Designing a minibinder against a Bacillales core-binding domain protein

The starting design is an 82-residue helical minibinder, and its target is a core-binding (CB) domain-containing protein from Bacillales, possibly just one domain of it. Every structure and binding outcome here comes from computation, with nothing measured.

Target sequence: MEFGDFLRKNYHLGDKSVKDYISRLNVILNKGLYNGEKELTPSLIASVDREYPEDSHYRLTLKRYIEFQNKQKENRGGKNYG

Starting design: MEEEFKKLLESIKEVYKTNLSKKEKVNKIVELLKKNYSAEVIEAVIKEVQKEILDDGKGEDGIAYQIEAKADEILEERKKNQ

Predicted structure:
């Protein structure tokens, strides 16, 4: 499952919004601001907000990406979980 | 808690139904979010609003996209003041 599919399914976002979140995710990753943390800590928030003080969607994007990764971990096992 | 969720959600849906411009709708919804609602209620309502109002696919110019960021700003500001 891709991050975009997660956004459409869980947040009912349209194509442009999904594209904008994915674009911001790629920027975050290319800057090395996210290194696989399981939670959005205050330190991680500060790092993203320092780089993009004018655009809170970067912080929100990372929040949703972390949620996505956690959900992906729950779904992968094929456990009897709907 | 659940009563506050329904109250805030219905208030946002009523604003969305109006003939106001997108800018005016966002402003009114931000005013609603700034009222004395808990972080849990705001977060839950924002997720539900996406389901009910489906993003129009306009990204940064869309109501749903903007409301998400404004809600996150309000919640982060509260953390700093608490």

The binder sits on the target through its third helix, its fourth helix and the loop between them. On helix 3, K47 and K51 rest against target Y11 and H12. The loop reaches target L13, S17, D20 and R24. On helix 4, Y65 lies among target S17, D20, Y21 and H57 and hydrogen-bonds to R24 and H57, while A69 rests on target H57. Binder E68 and D72 pair with the target's positive R64, R59 and K63, and binder E73 meets target S56.

Round 1. Replacing E with D at position 73 makes the binder bind better in the prediction. This helix 4 residue keeps its hydrogen bond to target S56, and trades packing against that serine for a salt bridge with target R59. Aspartate is one carbon shorter, which probably places the same negative charge where it can serve both partners. The replacement is carried forward.

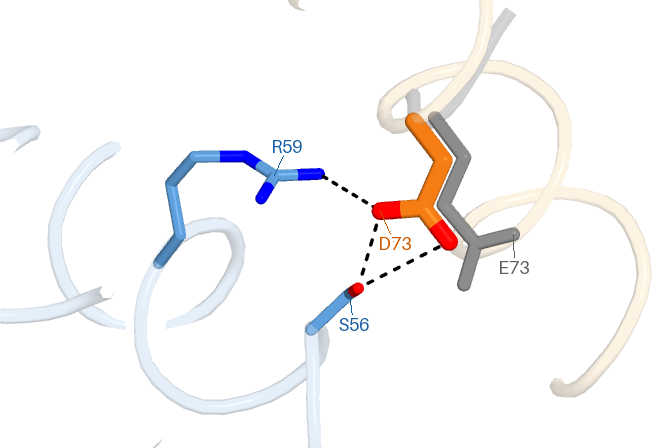
E to D at position 73 beside target S56 and R59, with the old side chain gray, the new one orange and target residues blue. In every panel, a dashed line is a polar contact in that particular model; the text counts only contacts that most of the models share.

Round 2. With Q to N at position 50, the binder is predicted to outperform the best design so far. On helix 3, the glutamine only grazes target Y11, H12 and L13. Asparagine hydrogen-bonds to the backbone of Y11 and packs against H12, suggesting that the shorter amide fits this spot more closely. It is kept.

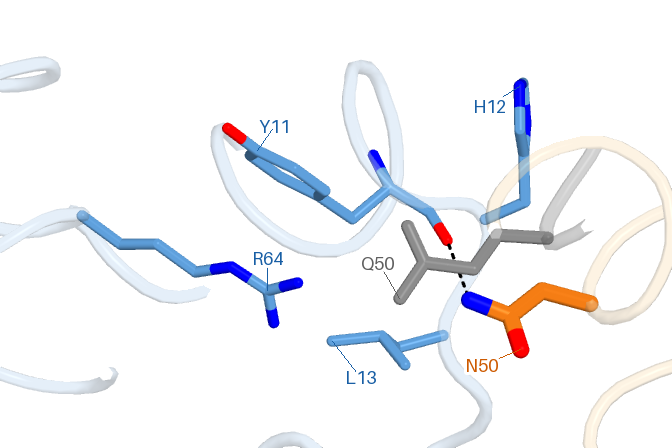
Q to N at position 50, with target Y11, H12, L13 and R64.

Round 3. For N to I at position 50, predicted binding is much worse. Isoleucine has no polar side-chain group to bond with the backbone of target Y11, and it also loses the packing on target H12. Its branched, hydrophobic shape seems a poor fit here, so N50 stays.

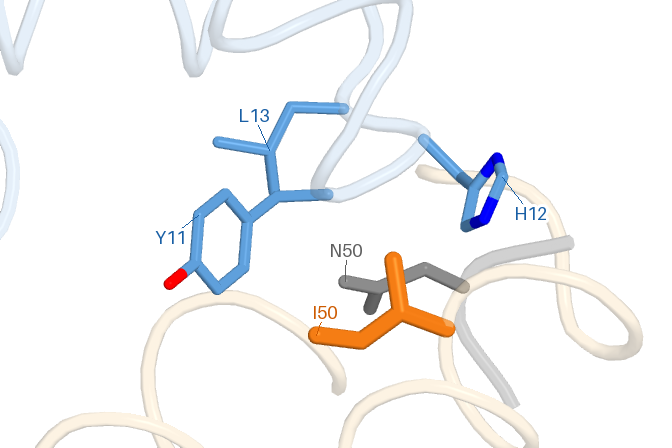
N to I at position 50, with target Y11, H12 and L13.

Round 4. The change of Q to E at position 66 sharply decreases predicted affinity. The glutamine, on helix 4, only brushes target H57, yet with glutamate the binder has no reliable placement on the target. Another negative charge on this acidic helix may be unwelcome, but the contacts do not explain so large a loss.

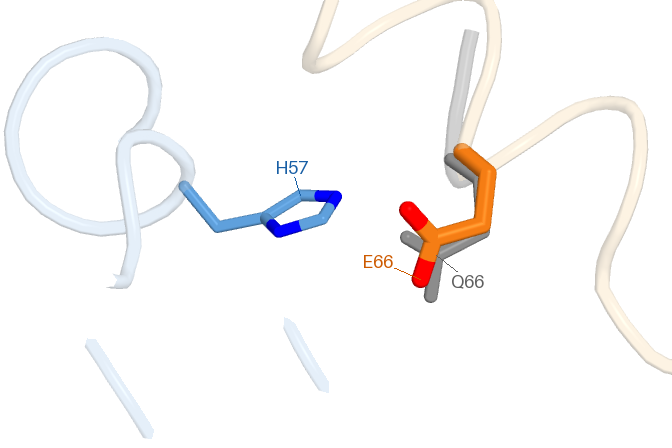
Q to E at position 66, laid onto the earlier design's pose near target H57.

Round 5. As long as it carries A to N at position 69, the binder is expected to fall far behind the best design so far. The alanine's methyl group nestles against target S56 and H57. With asparagine, no dependable bound arrangement emerges, probably because the helix lies too close to the target to admit a larger, polar group.

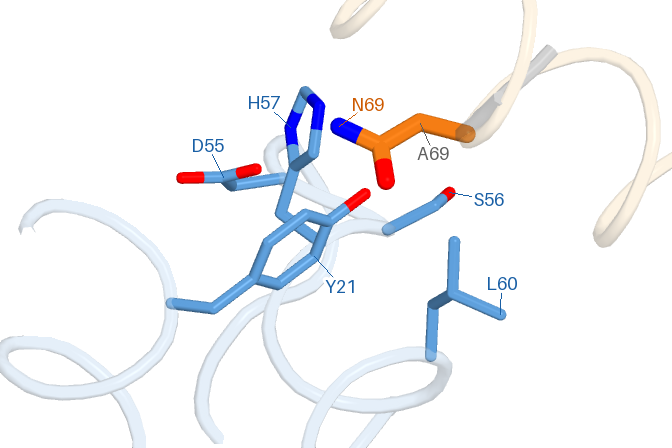
A to N at position 69, laid onto the earlier design's pose among target Y21, D55, S56, H57 and L60.

Round 6. Replacing K with M at position 58 makes little difference to modelled binding. Both side chains, in the binder's loop, just skim target K16. Removing a positive charge near another might seem helpful, but they are apparently too loosely associated for it to matter. K58 stays.

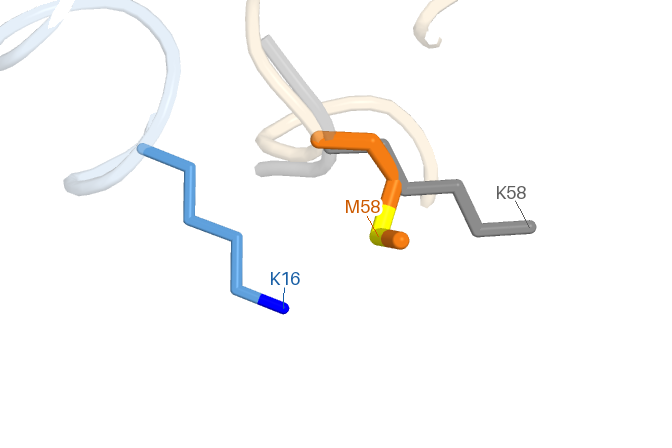
K to M at position 58, with target K16.

Round 7. With Y to I at position 65, the binder is predicted to underperform the best design so far by a wide margin. The tyrosine packs against target S17, D20, Y21 and H57, and hydrogen-bonds to target R24 and, through a backbone link, to H57. Isoleucine offers neither a broad ring nor a hydroxyl, and the complex becomes uncertain. Y65 appears to be an anchor.

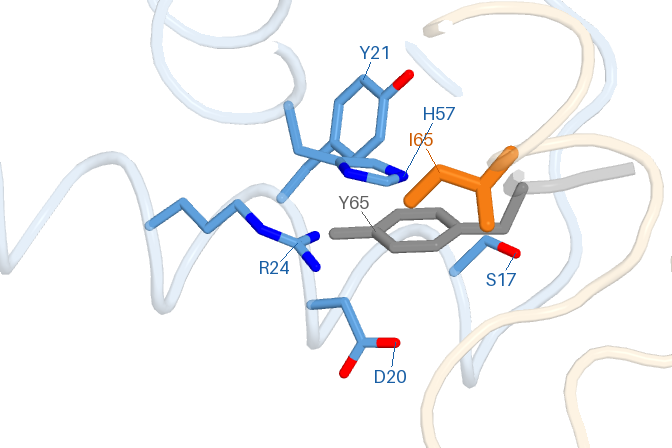
Y to I at position 65, with target S17, D20, Y21, R24 and H57.

Round 8. For K to Q at position 58, predicted binding holds about steady. Glutamine, like lysine and methionine, hardly meets target K16. Elsewhere, binder K47 gains a salt bridge with target E67 and binder E68 packs on target Y21 and L60, while binder N50 loses its hydrogen bond. Position 58 seems tolerant, and the replacement is not kept.

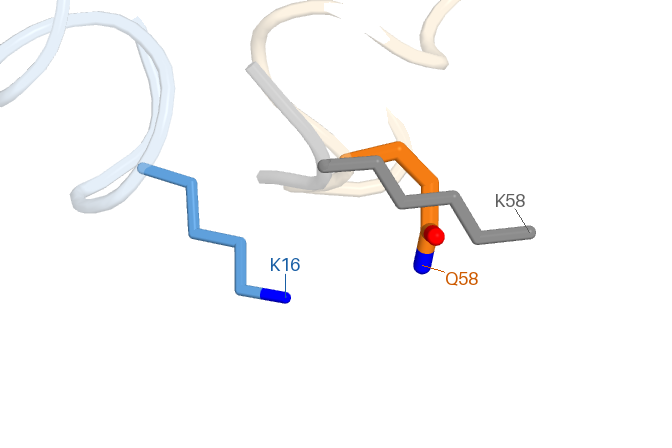
K to Q at position 58, with target K16.

Round 9. Together, K to E at position 51, A to V at position 69 and E to I at position 76 greatly decrease predicted affinity. Beforehand, binder K51 rests on target H12, A69 on target S56 and H57, and E76 lies against target R59 while pairing with K63. The variant reverses a charge, adds bulk and removes an acid, and cannot be placed with confidence. This round cannot apportion the blame.

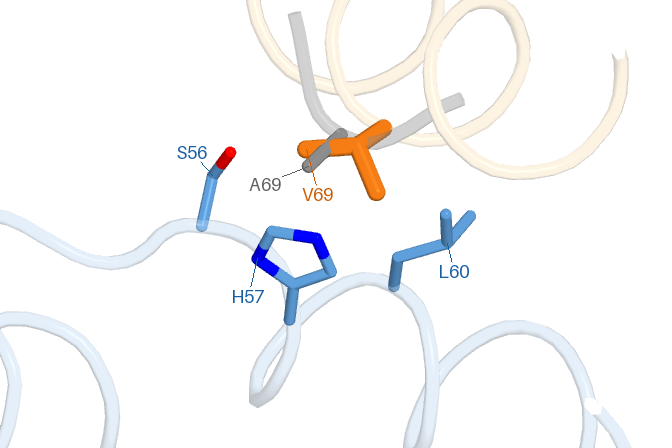
A to V at position 69, with target S56, H57 and L60.

Round 10. With D to H at position 55, Q to Y at position 66 and E to L at position 68, the binder is expected to trail the best design so far badly. Binder D55 by now has no lasting target contact and Q66 is marginal, but E68 hydrogen-bonds to target Y21 and pairs with R64. Leucine can do neither, which may be why no clear complex emerges, though the other replacements could contribute.

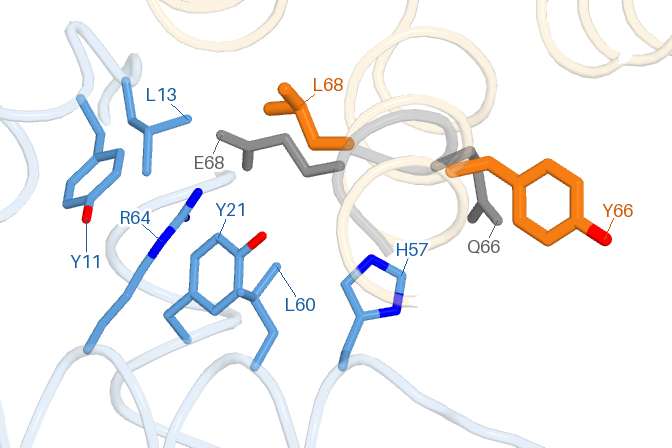
E to L at position 68 and Q to Y at position 66, laid onto the earlier design's pose with target Y11, L13, Y21, H57, L60 and R64.

Round 11. Combining K to M at position 58, D to N at position 72 and E to R at position 76 makes the binder bind far worse in the prediction, with no trustworthy placement. The methionine alone was neutral, so suspicion falls on the other two. Binder D72 pairs with target R59 and K63, and binder E76 with K63. Neutralizing one acid and reversing the other probably turns attraction toward repulsion.

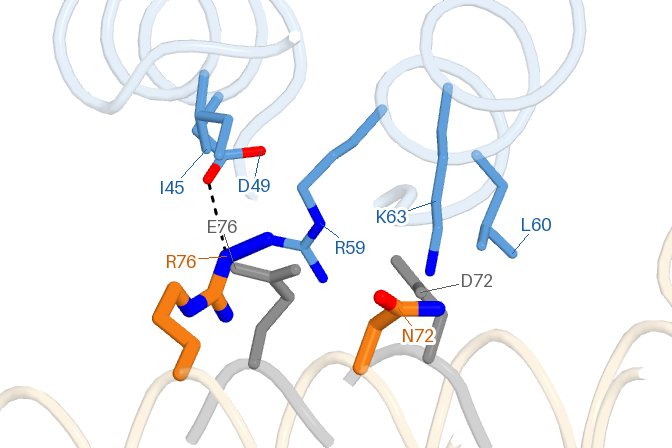
D to N at position 72 and E to R at position 76, with target I45, D49, R59, L60 and K63.

Round 12. With only A to V at position 69, the binder is predicted to underperform the best design so far. Valine still packs on target S56 and H57, but binder D72 loses its packing on target K63. As with asparagine, extra bulk probably fits poorly. The loss is milder than in round 9, suggesting that the other replacements there added to the damage.

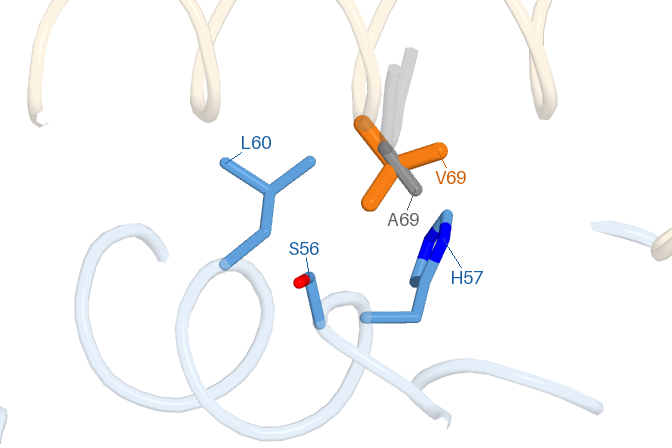
A to V at position 69, with target S56, H57 and L60.

Round 13. For D to E at position 72, predicted binding worsens. Glutamate keeps the salt bridges with target R59 and K63 and the packing on L60, but stops packing on K63. Binder E76 loses its own bridge to K63, although binder A69 gains a backbone hydrogen bond with target S56. The longer acid may disturb how neighbors share that lysine.

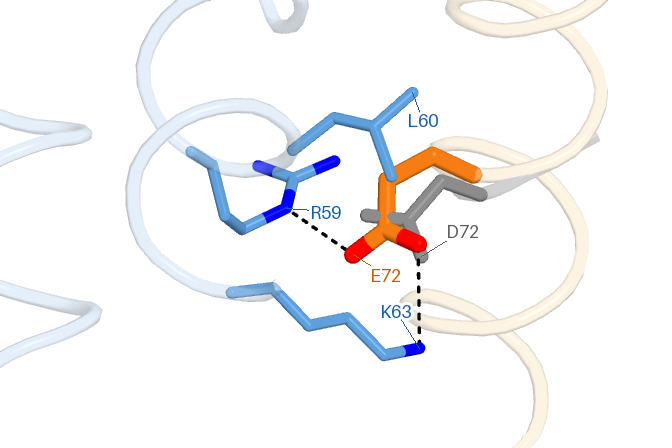
D to E at position 72, with target R59, L60 and K63.

Round 14. The change of D to P at position 72 steeply decreases predicted affinity, leaving the binder's placement unresolved. Proline removes the charge that engages target R59 and K63. It also lacks the backbone NH that a helix needs, so it may distort helix 4 as well. D72 stays.

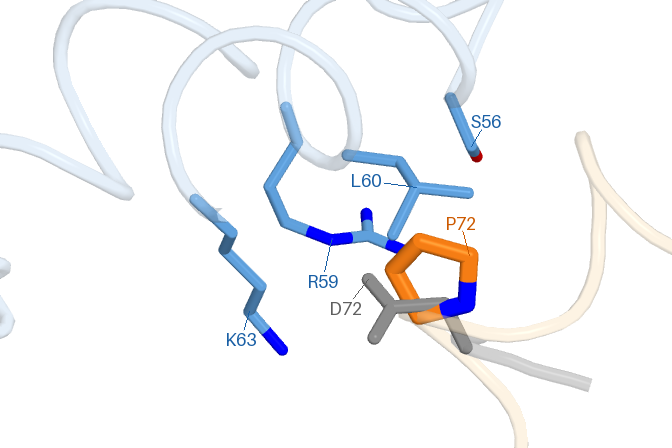
D to P at position 72, laid onto the earlier design's pose with target S56, R59, L60 and K63.

Round 15. As long as E to Q at position 68 is included, the binder is expected to rank far below the best design so far. Glutamine still hydrogen-bonds to target Y21, but the salt bridge with target R64 becomes just a hydrogen bond. Since the side chains are nearly the same shape, the negative charge is probably what matters.

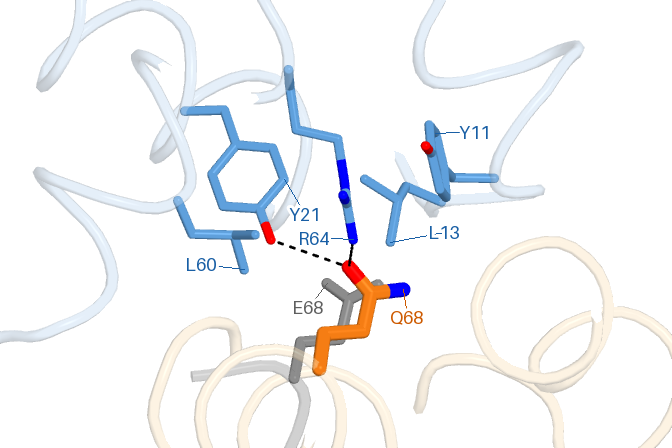
E to Q at position 68, with target Y11, L13, Y21, L60 and R64.

Round 16. Replacing I with K at position 53 makes the binder bind better in the prediction. The isoleucine, in the binder's loop, has no stable hold on the target, whereas lysine hydrogen-bonds to the backbone of target H12. Binder E60 also gains packing on target D20, while binder Y65 and D72 lose packing on target S17 and K63, respectively. Lysine's reach and hydrogen-bond donor likely supply the gain, and it is carried forward.

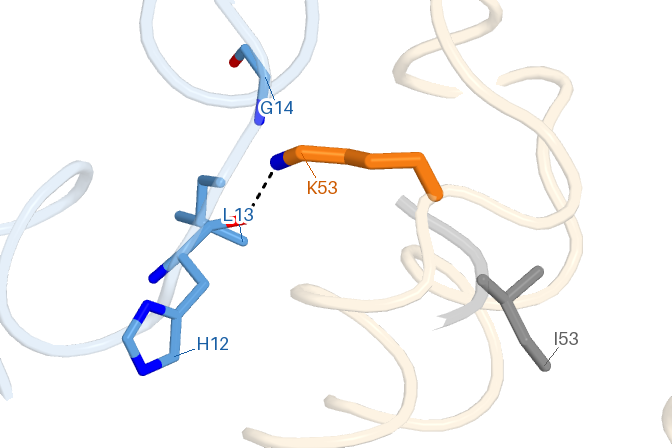
I to K at position 53, with target H12, L13 and G14.

Round 17. With D to Q at position 73, the binder is predicted to underperform the best design so far by a large margin. Glutamine makes only glancing contact with target S56 and R59, giving up the hydrogen bond and the salt bridge. Both longer side chains tried here fare worse than aspartate, suggesting that short reach and negative charge work together. D73 stays.

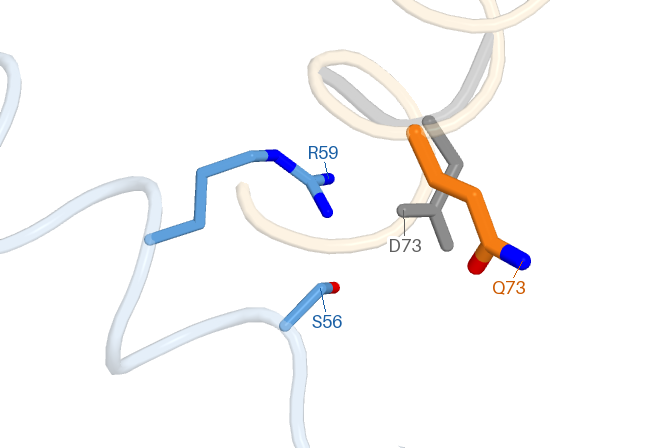
D to Q at position 73, with target S56 and R59.

Round 18. For A to I at position 64, Q to S at position 66 and E to K at position 77 together, predicted binding improves. All lie on helix 4. Positions 64 and 77 make no persistent target contact before or after, and serine, like glutamine, only brushes target H57. Binder N50 even loses its hydrogen bond to target Y11. The contacts do not explain the gain, and no single replacement can be credited. All three are kept.

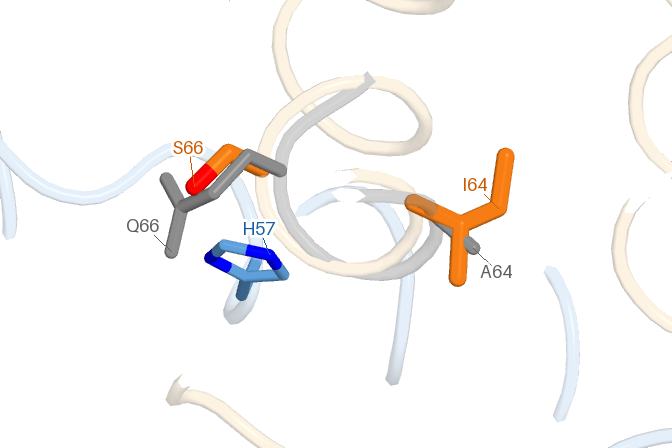
Q to S at position 66 and A to I at position 64, with target H57.

The best design overall comes from round 18 and carries N50, K53, I64, S66, D73 and K77. It is predicted to bind far better than the starting design, with a confidently modelled interface.

Final design: MEEEFKKLLESIKEVYKTNLSKKEKVNKIVELLKKNYSAEVIEAVIKEVNKEKLDDGKGEDGIIYSIEAKADDILEKRKKNQ

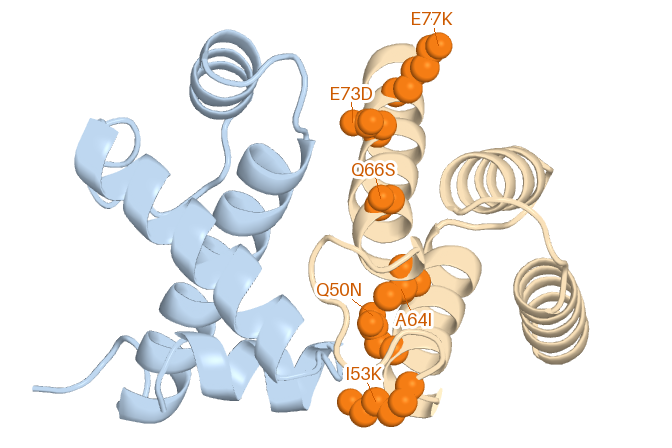
The final complex, with the target pale blue, the binder pale orange and side chains that differ from the start as orange spheres.

The predictions favor a binder whose fourth helix presents acids to the target's positive patch. Binder E68 pairs with target R64, D72 with R59 and K63, D73 with R59, and E76 with K63. Length matters as well as charge, with aspartate preferred to glutamate at 72 and 73. Alongside these, the predictions favor tyrosine at 65, spanning target D20, Y21, R24 and H57, and a small alanine at 69 against target S56 and H57.

Near target Y11 and H12, where binder K47 and K51 rest, they favor a short amide at 50 and a lysine at 53 that reaches the target's backbone. Position 58 accepts the side chains tried with little change. The predictions disfavor neutral amides at 68 or 73, proline at 72, bulk at 69, isoleucine at 50 or 65, and glutamate at 66.